# Mutating a nanobody interface against PilT

The starting design is a nanobody (VHH) of 117 residues, modelled against a mostly helical surface of the twitching motility protein PilT from Leptospira. All structures and effects described here are expectations from structure prediction, and real binding may differ.

Target sequence, possibly a single domain of the protein: MKVLVDTSVWIDHLRTPDLELIELLKQGLVLQHPFVIGELSLGRIQNKSDFLNNLRQLPESKIATHKEVFQFAEIRSLASSGIGWIDAHLLASCVISRSSLFTKDKSLRRTAESLSLHVQTKS

Starting nanobody: EVQLVESGGGLVQPGGSLTLSCAASGFTFSSFGMAWYRQAPGKKRELVAYINSGNNTGLMKSVKGRFTISRDNAKNSVYLQMNSLRAEDTAVYYCAALSYGSSLSYWGQGTLVTVSS

Residues are numbered sequentially along each chain, not by an antibody scheme. In the binder's CDR2, Asn52 and Asn56 hydrogen-bond to the backbone of target Leu14. Asn56 also rests against target Arg15 and Pro17, and binder Tyr50 covers target Pro17 and Ile22.

The nanobody's framework takes part too. Its Leu47 meets target Leu19 and Ile22, its Tyr37 hydrogen-bonds to target Glu23, and both Tyr37 and Trp107 lie against target Lys26. From CDR3, Tyr100 reaches target Asn54.

Each variant is compared with the parent sequence, the best design up to that point.

## CDR2 and the target loop around Pro17

N56D is predicted to be very harmful. The parent's Asn56 hydrogen-bonds to the backbone of target Leu14, whereas the variant cannot be placed reliably on the target. Aspartate has nearly the same shape but is charged and cannot donate a side-chain hydrogen bond, so the site probably needs a neutral donor.

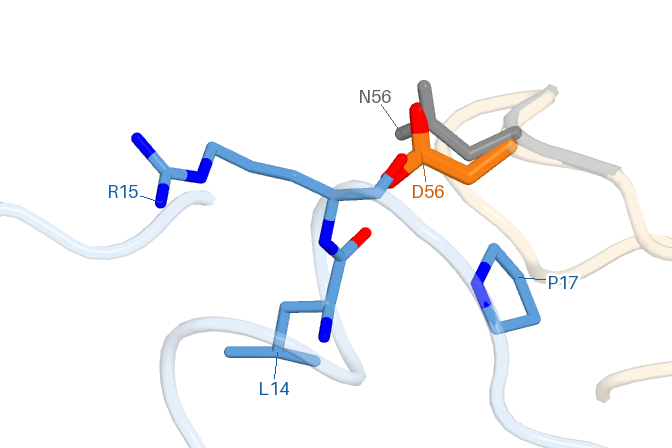
N56D laid onto the parent's pose, with the old side chain in gray, the new one in orange, and target Leu14, Arg15 and Pro17 in blue. Here and below, any dashes link polar atoms that lie close in one sampled model; the text goes by what most predictions agree on, which may be fewer bonds.

G58R is predicted to be harmless but no real advance, so it is not kept. Glycine only grazes target Pro17 and Leu19, while arginine lies against both and hydrogen-bonds to the Pro17 backbone. Binder Ser99 gains a hydrogen bond to target Asn54, and binder Asn56 switches its backbone partner from target Leu14 to Arg15. Extra contacts do not guarantee a better prediction.

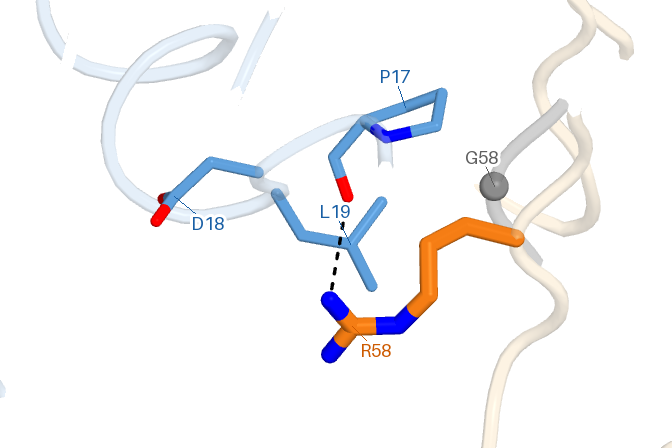
G58R with target Pro17, Asp18 and Leu19.

With T57M, the modelled interaction gets much weaker. Binder Thr57 makes only glancing contact with target Pro17, yet methionine leaves the complex without a dependable arrangement. So small a contact does not explain the loss, though a short, branched side chain may help CDR2 hold its shape.

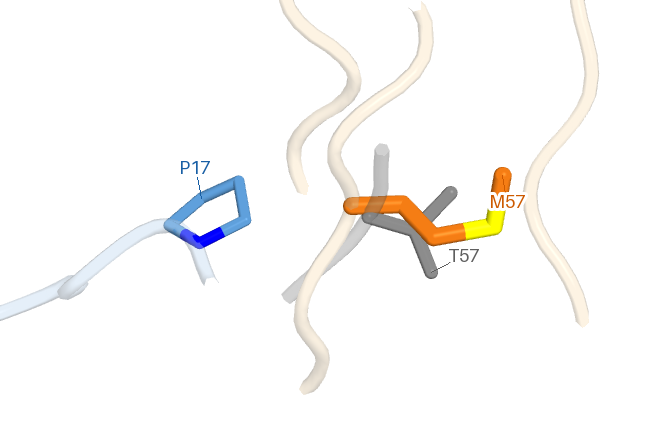
T57M laid onto the parent's pose, beside target Pro17.

Together, G58F and L59V are expected to hurt. The new Phe58 settles against target Leu19, while Val59 loses leucine's faint contact with that residue. Binder Ser31 and Ser99 gain hydrogen bonds to target Asp50 and Asn54, respectively, but the bond from binder Tyr37 to target Glu23 disappears. That loss may outweigh the gains, and neither mutation can be blamed alone.

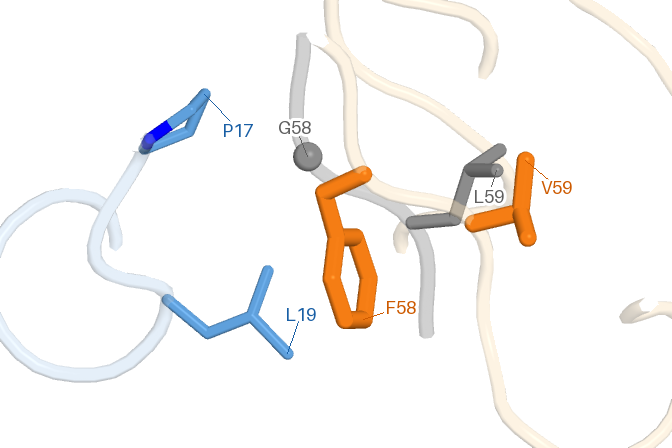
G58F and L59V near target Pro17 and Leu19.

The pairing of Y50G with S103T, in CDR3, is predicted to be severely damaging. No trustworthy placement emerges. In the parent, Tyr50 covers target Pro17 and Ile22, while Ser103 has no consistent contact. Removing the ring from that nonpolar patch is the likelier cause, although this variant does not separate the mutations.

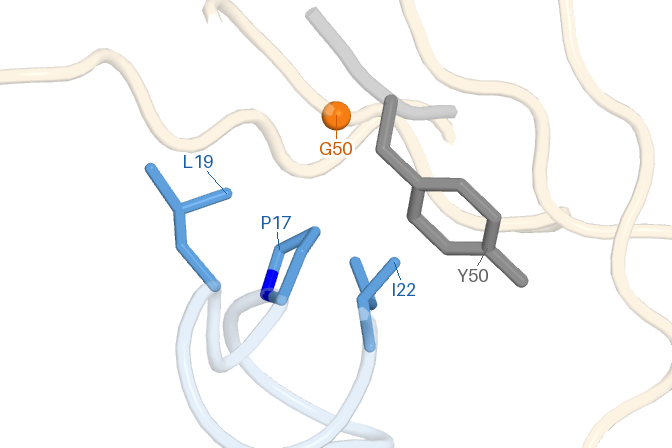
Y50G with target Pro17, Leu19 and Ile22.

Y50W underperforms badly in silico. Tyrosine's contacts with target Pro17 and Ile22 give way to a complex that cannot be modelled with confidence. Tryptophan is also aromatic, so the result suggests that the ring's size and shape matter. The starting design remains the parent sequence.

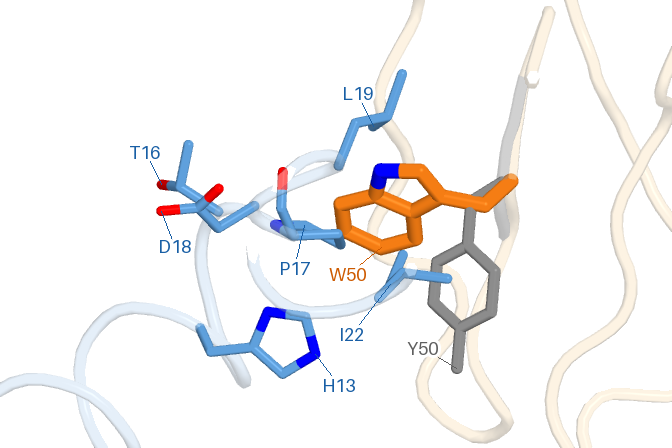
Y50W laid onto the parent's pose, among target residues including His13, Pro17, Leu19 and Ile22.

## CDR2 and CDR3 across the target surface

The combination of L59I and G101I is predicted to be advantageous. Binder position 59 only brushes target Leu19, before and after. In CDR3, Gly101 hardly reaches target Asn54 and Leu58, whereas isoleucine nestles against target Asn54, Leu55 and Leu58. Binder Trp107 loses its contact with target Lys26.

Covering the target's leucines with a hydrophobic side chain plausibly explains the gain, but neither mutation is tested alone. Both enter the parent sequence.

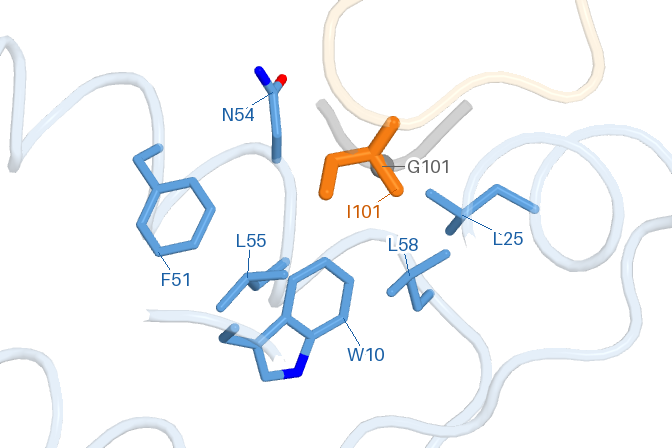
G101I among target residues including Leu25, Asn54, Leu55 and Leu58.

N56I is expected to hurt greatly. Asparagine bonds to the backbone of target Leu14 and rests on target Arg15 and Pro17, but with isoleucine the binder finds no convincing position. Like aspartate, isoleucine lacks a side-chain donor, which supports the inference that this hydrogen bond anchors CDR2.

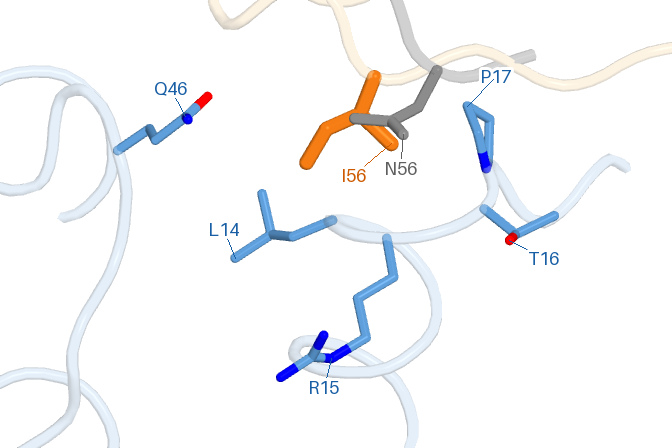
N56I with target Leu14, Arg15, Thr16, Pro17 and Gln46.

## CDR3 and the target helices

S103F makes the modelled interaction far weaker. Serine lightly touches target Leu25 and Lys26, and phenylalanine makes fuller contact with Leu25. The contacts do not account for the outcome, although a bulky ring might strain the CDR3 loop. Serine stays.

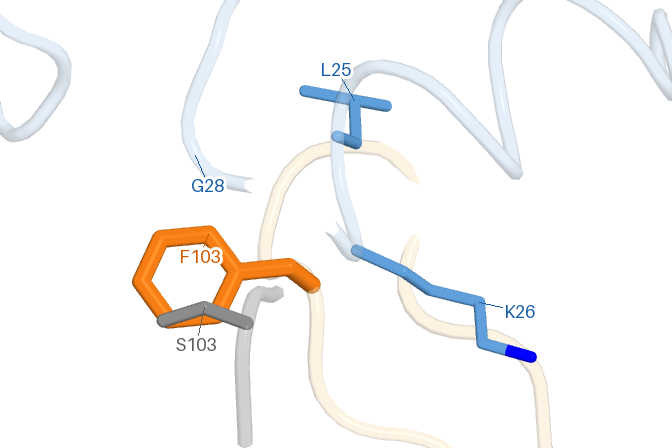
S103F near target Leu25, Lys26 and Gly28.

S102A is predicted to be helpful. Where serine skims target Leu25 and Lys26, alanine sits snugly against both. Its neighbours gain as well: binder Tyr100 against target Asp50 and Asn54, and binder Ile101 against target Leu25. Leucine and the hydrocarbon stem of lysine offer a nonpolar surface, so dropping the hydroxyl probably lets the loop settle closer. Ala102 is carried forward.

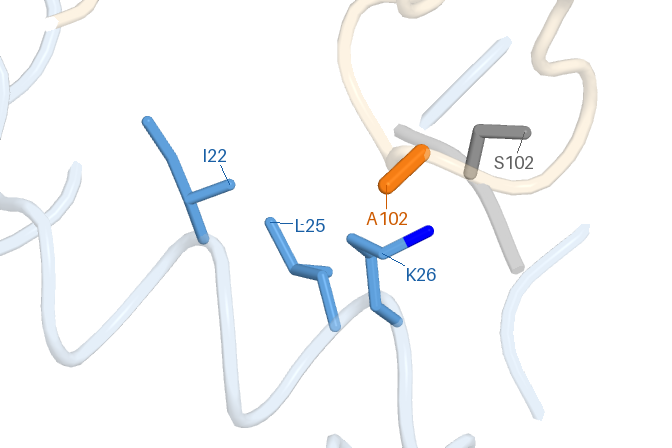
S102A with target Ile22, Leu25 and Lys26.

The variant carrying S103G and S105E underperforms by a wide margin in silico. Glycine gives up serine's faint contact with target Gln57, while Glu105 turns a marginal contact with target Lys26 into a salt bridge. Binder Tyr100 leaves target Asp50 and Phe51 for Leu25, and binder Ile101 loses target Leu58. The salt bridge apparently cannot make up for the disturbed CDR3 packing, which either mutation could cause. Neither is kept.

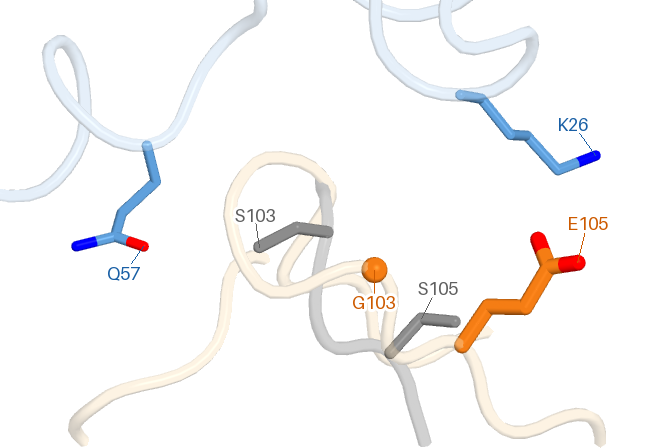
S103G and S105E with target Lys26 and Gln57.

S99E is predicted to be harmful. Serine just reaches target Asn54, and glutamate finds no lasting partner. Binder Ser103 gains contact with target Lys26, but the contacts that binder Tyr100 and Ile101 acquired with S102A are lost. A longer, charged side chain may unsettle the loop, so the parent keeps Ser99.

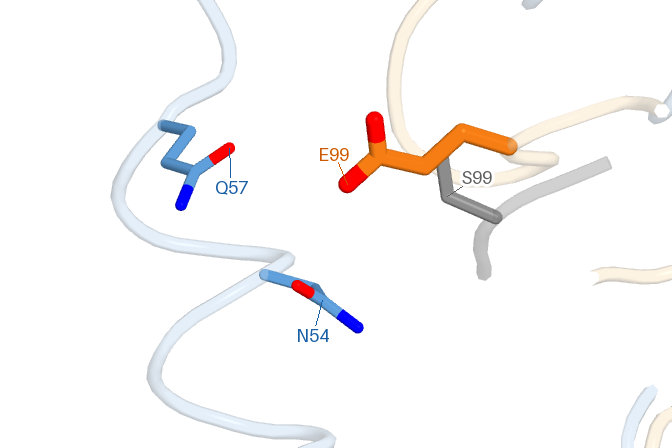
S99E near target Asn54 and Gln57.

A102E is expected to hurt severely. Glutamate still lies against target Leu25 and Lys26, as alanine does, but forms no salt bridge with the lysine. Binder Tyr100 loses target Asp50, and binder Ile101 loses target Leu25. Taken with the serine comparison, this suggests a site suited to a small, nonpolar residue, and alanine is retained.

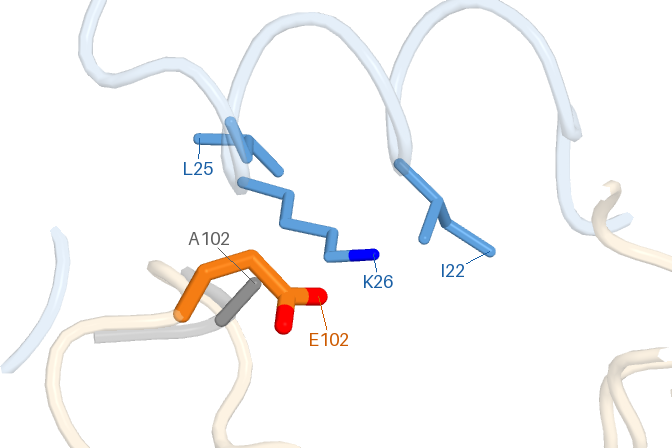
A102E with target Ile22, Leu25 and Lys26.

## From the target's Pro17 loop to the neighbouring helices

T57V is predicted to be tolerated, with essentially no change, and the parent keeps threonine. Either residue makes only fleeting contact with target Pro17. Valine shares threonine's size and branching but lacks its hydroxyl. Given the methionine result, shape seems to matter more than polarity here.

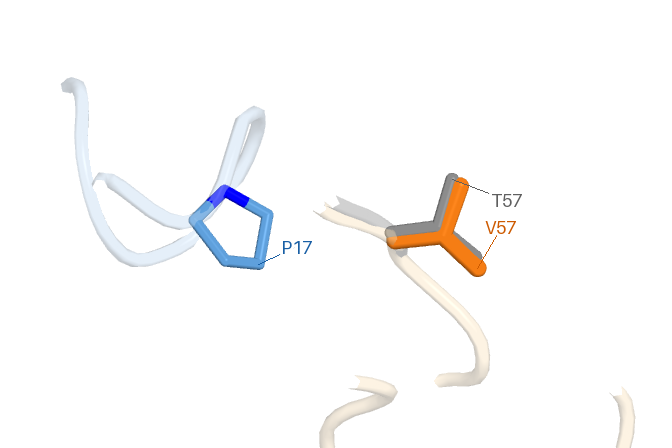
T57V beside target Pro17.

With Y100F, the modelled interaction gets stronger. Tyrosine lies against target Asp50, Phe51 and Asn54. Phenylalanine keeps Phe51 and Asn54, leaves Asp50, and reaches target Trp10, His13 and Leu14. Without a hydroxyl to satisfy, the ring can probably sink further into this largely hydrophobic pocket.

Elsewhere, binder Asn52 gains contact with target Pro17 and binder Leu98 with target Lys26, while binder Ile101 gives up target Leu25 and Leu55. Phe100 joins the parent sequence.

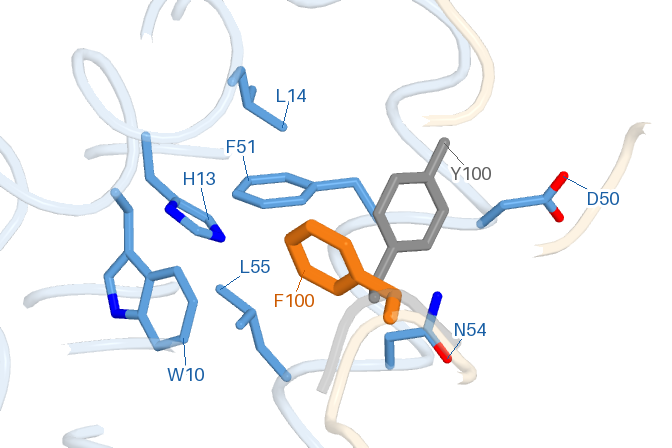
Y100F among target residues including Trp10, His13, Leu14, Asp50, Phe51 and Asn54.

A102E, now in the parent carrying Phe100, is predicted to be highly damaging. Alanine's fit against target Leu25 and Lys26 is lost, and glutamate holds no stable contact. Binder Tyr37 and Leu98 also part from target Lys26, and binder Asn52 from target Pro17. The contacts differ between the two backgrounds, but both outcomes suggest that glutamate is too large or too polar for this spot.

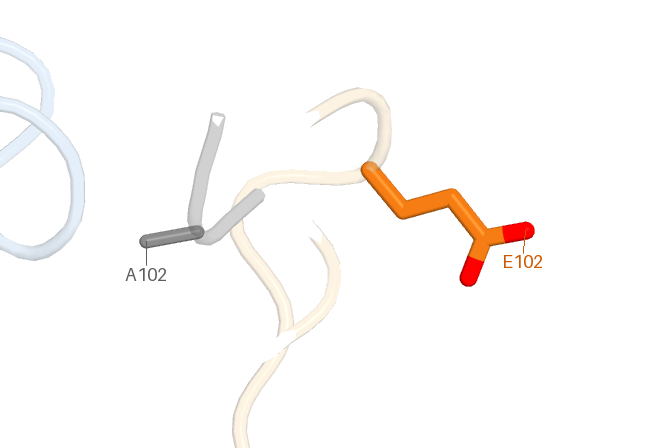
A102E, with the parent binder laid onto the variant's pose and no target residue close enough to be drawn.

## The interface as a whole

The best design overall carries L59I, Y100F, G101I and S102A. It far outperforms the starting design in silico, and its interface is predicted with confidence.

Final nanobody: EVQLVESGGGLVQPGGSLTLSCAASGFTFSSFGMAWYRQAPGKKRELVAYINSGNNTGIMKSVKGRFTISRDNAKNSVYLQMNSLRAEDTAVYYCAALSFIASLSYWGQGTLVTVSS

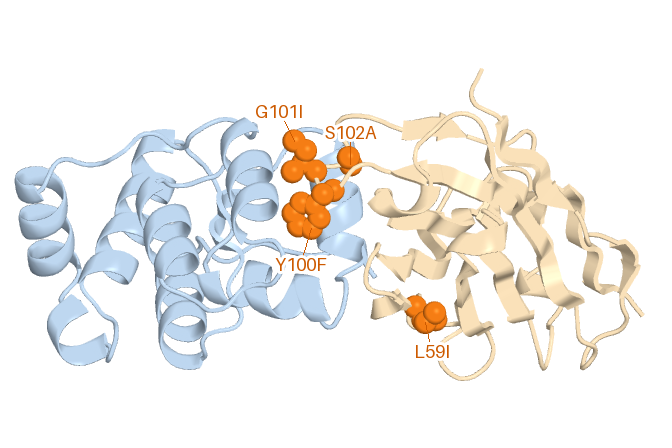
The final complex, with the target in pale blue, the binder in pale orange and the side chains that differ from the start as orange spheres.

In CDR3, the predictions favor nonpolar side chains matched in size to their sites. Binder position 100 suits a phenyl ring among target Trp10, His13, Leu14 and Phe51, and position 102 suits alanine against target Leu25 and Lys26. Position 101 appears to suit an aliphatic residue beside target Asn54, Gln57 and Leu58, though its benefit is seen only together with L59I.

In CDR2, they favor tyrosine at 50, asparagine at 56 to bond with the target backbone, and a short, branched residue at 57. Binder Asn52 and Leu98, with framework Tyr37, Leu47 and Trp107, complete the modelled interface, but no variant tests them.

The predictions argue against glutamate at binder positions 99 and 102, and against extra bulk at 50, 57 or 103. A new hydrogen bond or salt bridge is not expected to help if it comes at the expense of CDR3's close fit against the target helices.